Researcher: The target is a ferredoxin from Cyanophyceae, with the sequence MNSSPIRQVFVCQHLTCSKDGAAKVLATLQQQKIVNVSIKACGCLGLCGSGPIVVVFPDNVYYWHVTPKKALAIIETHLLGNVEIPSMMHPRLHPN

The starting minibinder is SREIKEEDFEVILISPENNKALAMHEGNLYIFDIKKGRIILGPPEKRKQAEKALKKIVKKELAQ

Structure prediction before any mutation:
């Protein structure tokens, strides 16, 4: 795939929290078709208590405690506006 | 218990520039640190088996 990068977005559920939260985040992200962006669900990343987690690659960004409102911000600012949201990033995966 | 095989992984992204590889296996996402040869995020079950498989996959892809 050489013509345009495809951004891969994963909504990951955690083992110990409500899976309804991750499902709502996934649904929010998938309601809007975004060119060259793939949005999929995945299982637990082993980060219990941090979820729902939204991972954006190749950007290498990990958002945590994502809610439907935060998912809308990810769409507007990051996926459409191409500007990361440091205040929402997972602090252990994004030190400093 | 079920063995993890290289051919069962769906490779999503191998990015030496970001020092990361992403692969899916049975609905689970694995995030692999290329330089360390380690899974940094992914399900805890059979992590060593998955890590061994991902090391081989990444090595083959980068050699091409």
């Amino acid at each position: 795939m050489n013509s345009s990068p495809i951004r891969q977005v994963f909504v990951c559920q955690h083992l110990t929290c409500s899976k309804d939260g991750a499902a709502k985040v996934l649904a929010t992200l998938q309601q809007q078709k975004i060119v060259n962006v793939s949005i999929k669900a995945c299982g637990c990343l082993g980060l219990c208590g941090s979820g729902p987690i939204v991972v954006v690659f190749p950007d290498n960004v990990y958002y945590w405690h994502v809610t439907p409102k935060k998912a809308l911000a990810i769409i507007e600012t990051h996926l459409l506006g191409n500007v990361e949201i440091p205040s929402m990033m997972h602090p252990r995966l994004h030190p400093n | 218990s079920r063995e993890i095989k290289e051919e069962d992984f769906e490779v999503i992204l191998i990015s030496p520039e970001n020092n990361k590889a992403l692969a899916m296996h049975e609905g689970n996402l694995y995030i692999f640190d290329i330089k360390k040869g380690r899974i940094i995020l992914g399900p805890p079950e059979k992590r060593k088996q998955a890590e061994k498989a991902l090391k081989k996959i990444v090595k083959k892809e980068l050699a091409q």

Where do they meet?

Modeller: The binder's sheet covers a largely hydrophobic patch. Binder M24 and L29 lie against target F10 and C42, binder L13, K20, L22 and I31 surround target F57, and binder L41 reaches target L47, Y62 and L93. Binder G27 and G42 form backbone hydrogen bonds with target G43 and L45, respectively. All structures and binding changes here are computed, and none is confirmed by measurement.

Researcher: What do the binder substitutions L22→I, in strand 2, and R47→S, in the helix, do?

Modeller: Predicted binding is stronger, making this the running best. I22 rests on target F57 as leucine did, while S47 gives up arginine's glancing contact with target L45. Binder L29 gains target F57 and binder K20 loses it. These shifts offer no clear explanation.

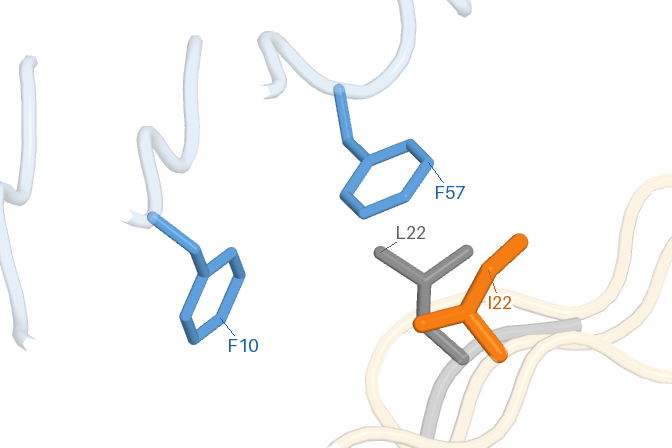
L22→I near target F10 and F57, with the old side chain gray, the new one orange and target residues blue. Only one of the repeated predictions is pictured each time, with dashes for its possible hydrogen bonds; the discussion ignores those that don't recur across predictions.

Researcher: From there, what about S15→Y, I22→L and K60→R?

Modeller: The modelled interface improves, and all three carry forward. In strand 1, serine made no lasting contact, whereas Y15 lies against target F57 and P58. The restored L22 touches target F10 as well as F57, and position 60 stays off the interface. Binder N18 also gains a hydrogen bond to target P58's backbone and contact with target N60. An aromatic ring plausibly suits the phenylalanine and proline surface, though no substitution is isolated.

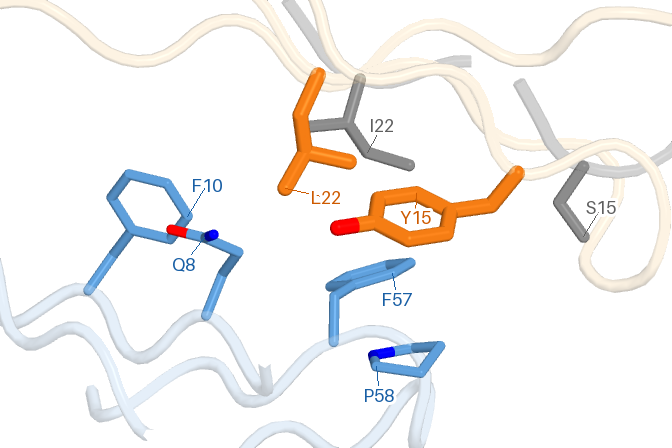
I22→L and S15→Y with target Q8, F10, F57 and P58.

Researcher: And N18→Q, in the loop after strand 1?

Modeller: Predicted binding is weaker, so N18 stays. Glutamine preserves the hydrogen bond to target P58 but loses target N60. Its extra methylene may make the amide fit less snugly.

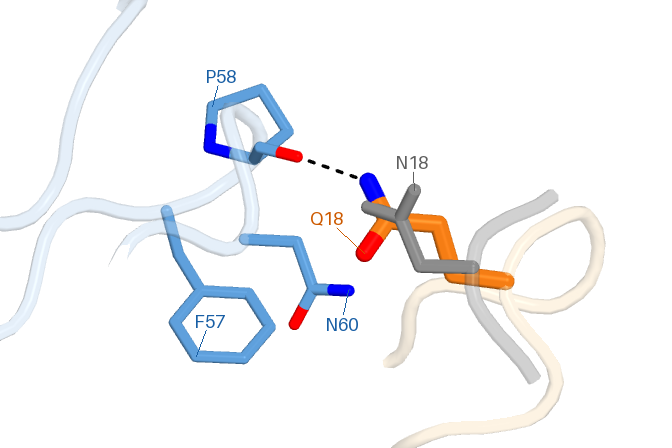
N18→Q with target F57, P58 and N60.

Researcher: How do K20→H in strand 2 and I31→L in strand 3 fare?

Modeller: The calculation strongly disfavors them, and neither is kept. Lysine lay along target F57, probably using its long hydrocarbon stem, but histidine makes no steady contact. L31 only grazes target Y62, where isoleucine sat firmly. Binder N18 loses its contacts too. Either substitution could be responsible.

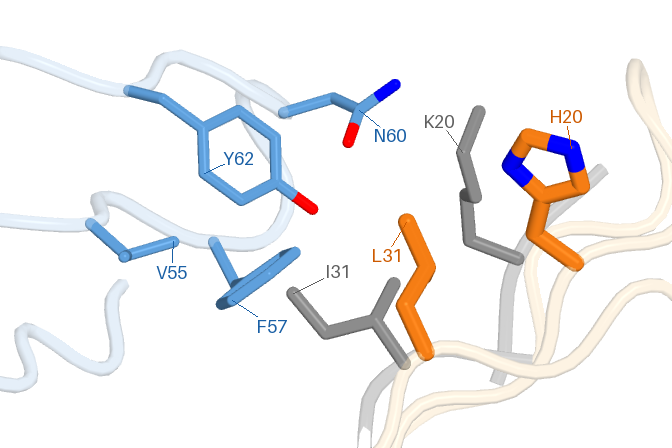
K20→H and I31→L with target V55, F57, N60 and Y62.

Researcher: What about L13→F, in strand 1, with I31→T?

Modeller: The modelled interface deteriorates sharply, leaving the running best unchanged. F13 meets target Q8 as leucine did, but T31 trades target Y62 for F57. A smaller, more polar side chain may cover the tyrosine poorly, although F13 could also contribute.

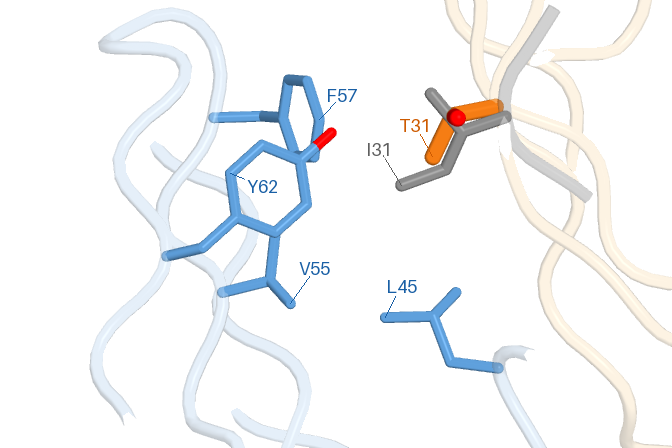
I31→T with target L45, V55, F57 and Y62.

Researcher: And Y15→W with I31→L?

Modeller: This design is heavily disfavored by the calculation and is dropped. Y15 covered target F57 and P58, and I31 met target Y62, but now no reliable pose emerges for comparison. I31→L recurs in two poor designs, which casts suspicion on it without clearing tryptophan.

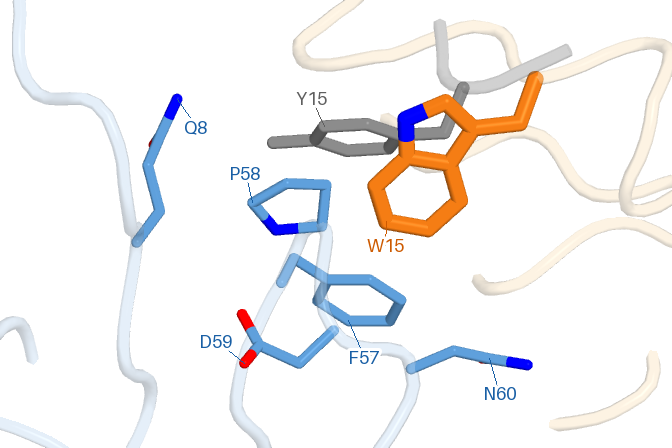
Y15→W with target F57, P58 and N60.

Researcher: What does L41→V do in strand 4?

Modeller: Predicted binding is much weaker, so leucine remains. It spanned target L47, Y62 and L93, whereas valine touches target L45 and L93. The shorter side chain apparently cannot reach across this hydrophobic pocket.

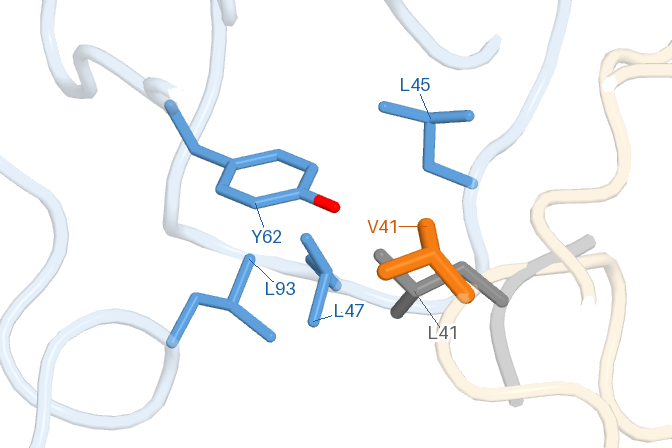
L41→V with target L45, L47, Y62 and L93.

Researcher: How about L22→F and M24→Y, both in strand 2?

Modeller: The modelled interface deteriorates greatly, and both are discarded. F22 keeps target F57 but loses F10. Y24 retains target F10, exchanges C42 for K40, and hydrogen-bonds to the backbone of target A41. Binder K20 also leaves target F57. Two rigid rings may fit worse than flexible aliphatic chains, despite the new hydrogen bond.

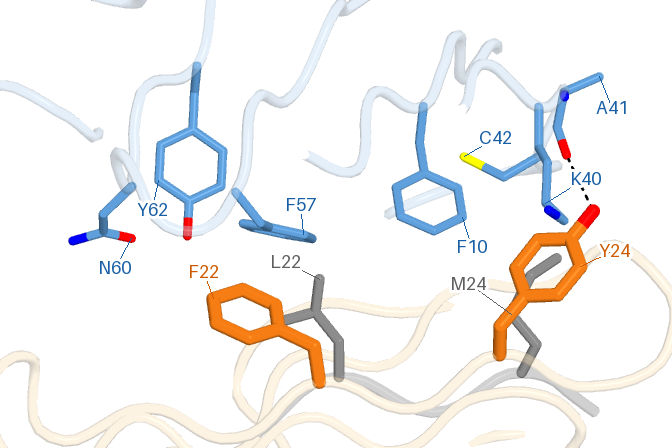
M24→Y and L22→F with target F10, K40, A41, C42 and F57.

Researcher: What happens with Y15→F, K20→N and L29→I?

Modeller: The calculation disfavors the combination, so the running best stands. F15 and N20 keep their predecessors' partners, with N20 adding a hydrogen bond to target P58's backbone. In strand 3, I29 touches target F10, C42 and L45 just as leucine did. However, binder M24 loses target C42, binder N18 loses target N60, and binder G42 loses its backbone bond to target L45. Small shape changes may have shifted the sheet.

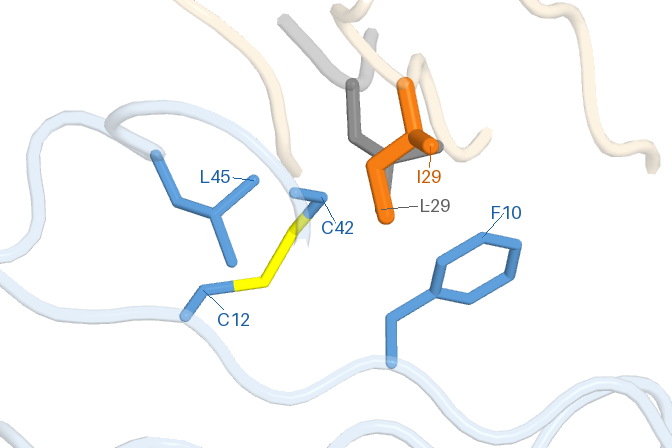
L29→I with target F10, C12, C42 and L45.

Researcher: And Y15→S, K20→R and L41→V?

Modeller: Predicted binding is far weaker, and none carries forward. The original residues covered target F57, P58 and the pocket around Y62, while the new design has no dependable pose. L41→V was very costly alone, so the other two cannot be judged.

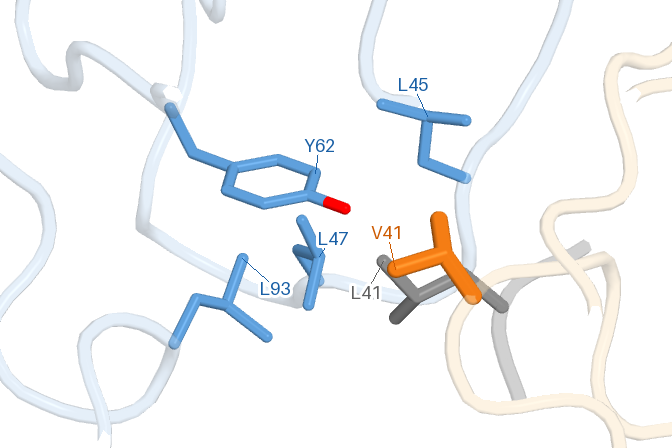
L41→V with target L45, L47, Y62 and L93.

Researcher: What about L29→P?

Modeller: The calculation strongly disfavors it, so L29 stays. Leucine lay against target F10, C42 and L45, but with proline the binder's placement is uncertain. Proline has less reach and no backbone NH, so it probably disturbs both the packing and the strand.

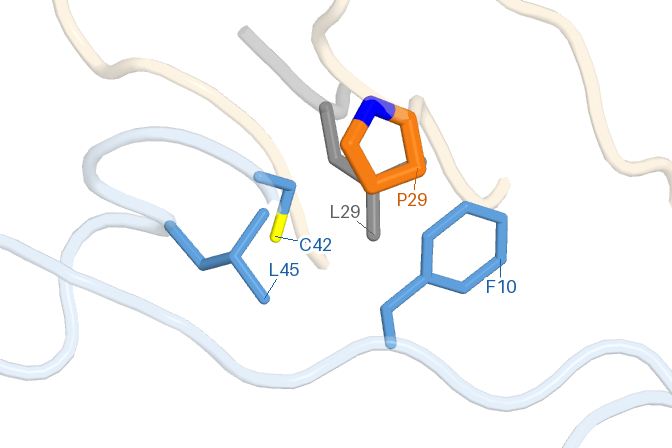
L29→P with target F10, C42 and L45.

Researcher: And Y30→F, next along that strand?

Modeller: The modelled interface improves, and this becomes the running best. Neither ring makes steady contact with the target. Binder G42 even loses a backbone bond to target G46, and binder P44 loses target C44, so the contacts don't explain the gain. Removing the hydroxyl might help the binder's own packing.

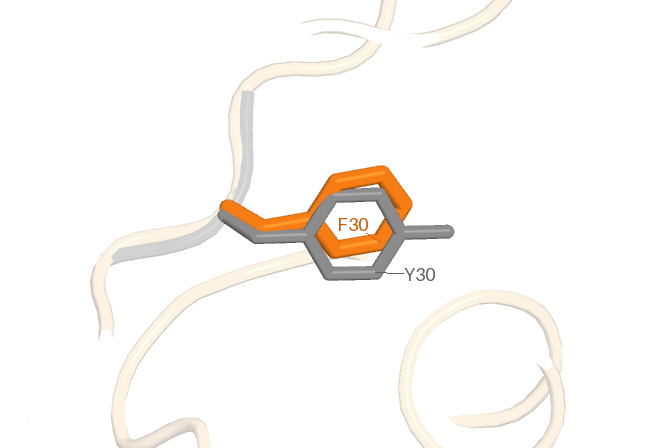
Y30→F, with no target residue close enough to be drawn.

Researcher: With F30 in place, what does N18→Q do?

Modeller: Predicted binding is much weaker, and asparagine is retained. N18 hydrogen-bonded to target P58 and rested against target N60, while glutamine merely brushes both. In both backgrounds, the shorter amide seems to fit better.

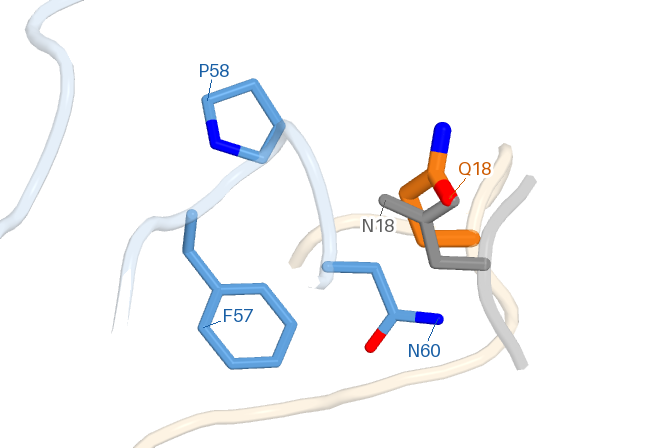
N18→Q with target F57, P58 and N60.

Researcher: How do F9→L, in a loop, and P44→S, in the helix, fare?

Modeller: The modelled interface deteriorates, and neither is adopted. Position 9 has no steady target contact either way, and serine loses proline's light touch on target G46. Binder I12 actually gains target Q8 and F10, so the contacts explain little.

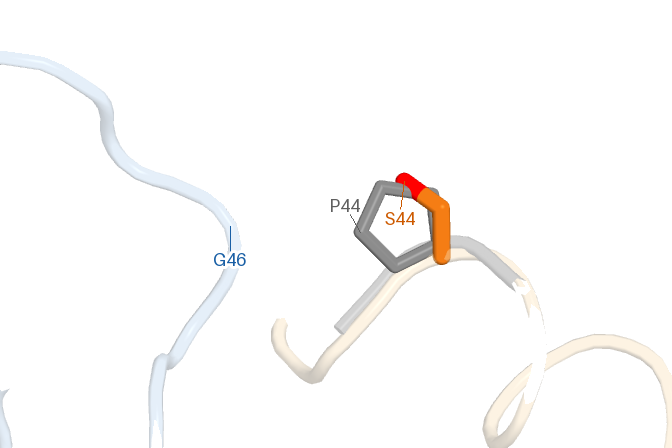
P44→S with target G46.

Researcher: What about L13→M with P44→S?

Modeller: Predicted binding is far weaker, so the running best holds. M13 loses leucine's contact with target Q8, and S44 again leaves target G46. Binder N18 also loses target N60, and binder M24 loses target F10. Branched leucine may seat this edge better than methionine.

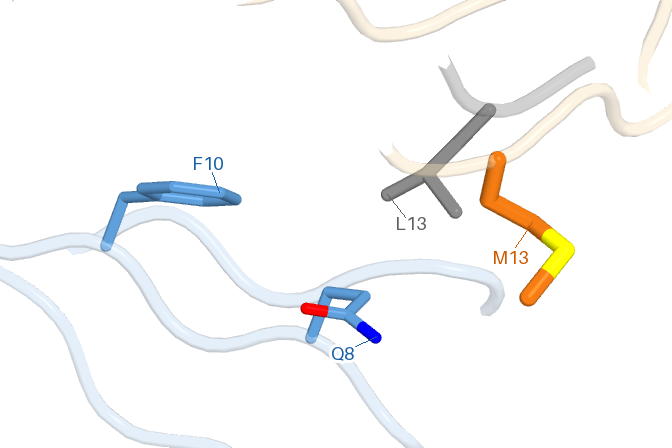
L13→M with target Q8 and F10.

Researcher: And P44→S alone?

Modeller: It is disfavored by the calculation, so proline stays. Only the faint contact with target G46 disappears, suggesting that proline's rigidity near the start of the helix may matter. The larger decline in the previous design points to an added cost from L13→M.

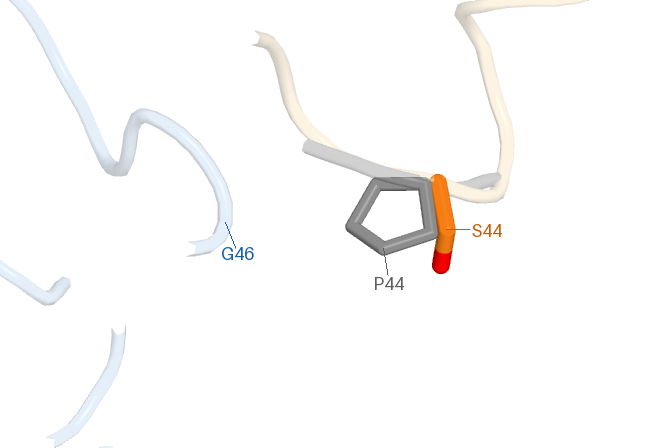
P44→S with target G46.

Researcher: Which design is best overall?

Modeller: The one carrying S15→Y, Y30→F, R47→S and K60→R. Its modelled interface is confident, and predicted binding is much stronger than at the start. Its sequence is SREIKEEDFEVILIYPENNKALAMHEGNLFIFDIKKGRIILGPPEKSKQAEKALKKIVKRELAQ

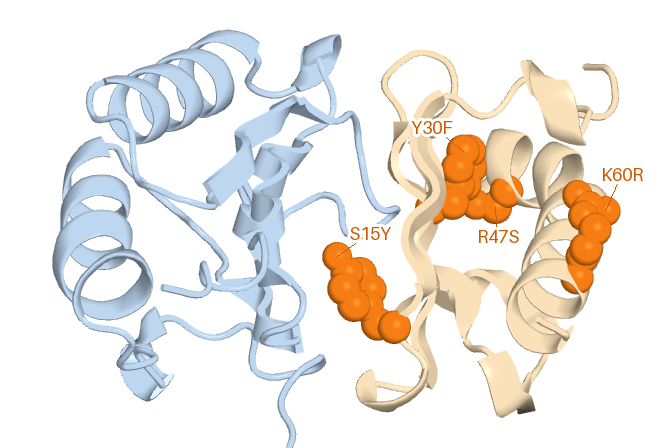
The final complex, with the target pale blue, the binder pale orange and side chains that differ from the start as orange spheres.

Researcher: So what does this target want from a binder?

Modeller: The predictions favor aliphatic side chains over its hydrophobic patch: binder L22, M24 and L29 around target F10, I31 against target Y62, and L41 reaching target L47, Y62 and L93. At the edge, they favor binder L13 on target Q8, Y15 and K20 on target F57, and the short amide of N18 at target P58 and N60. Binder G27 and G42 supply backbone hydrogen bonds, while F30 and P44 may help indirectly.

The clearest things to avoid are valine at binder position 41, proline at 29, glutamine at 18 and serine at 44. Replacing I31 or putting rings at 22 and 24 is also disfavored, though that evidence comes only from combined substitutions.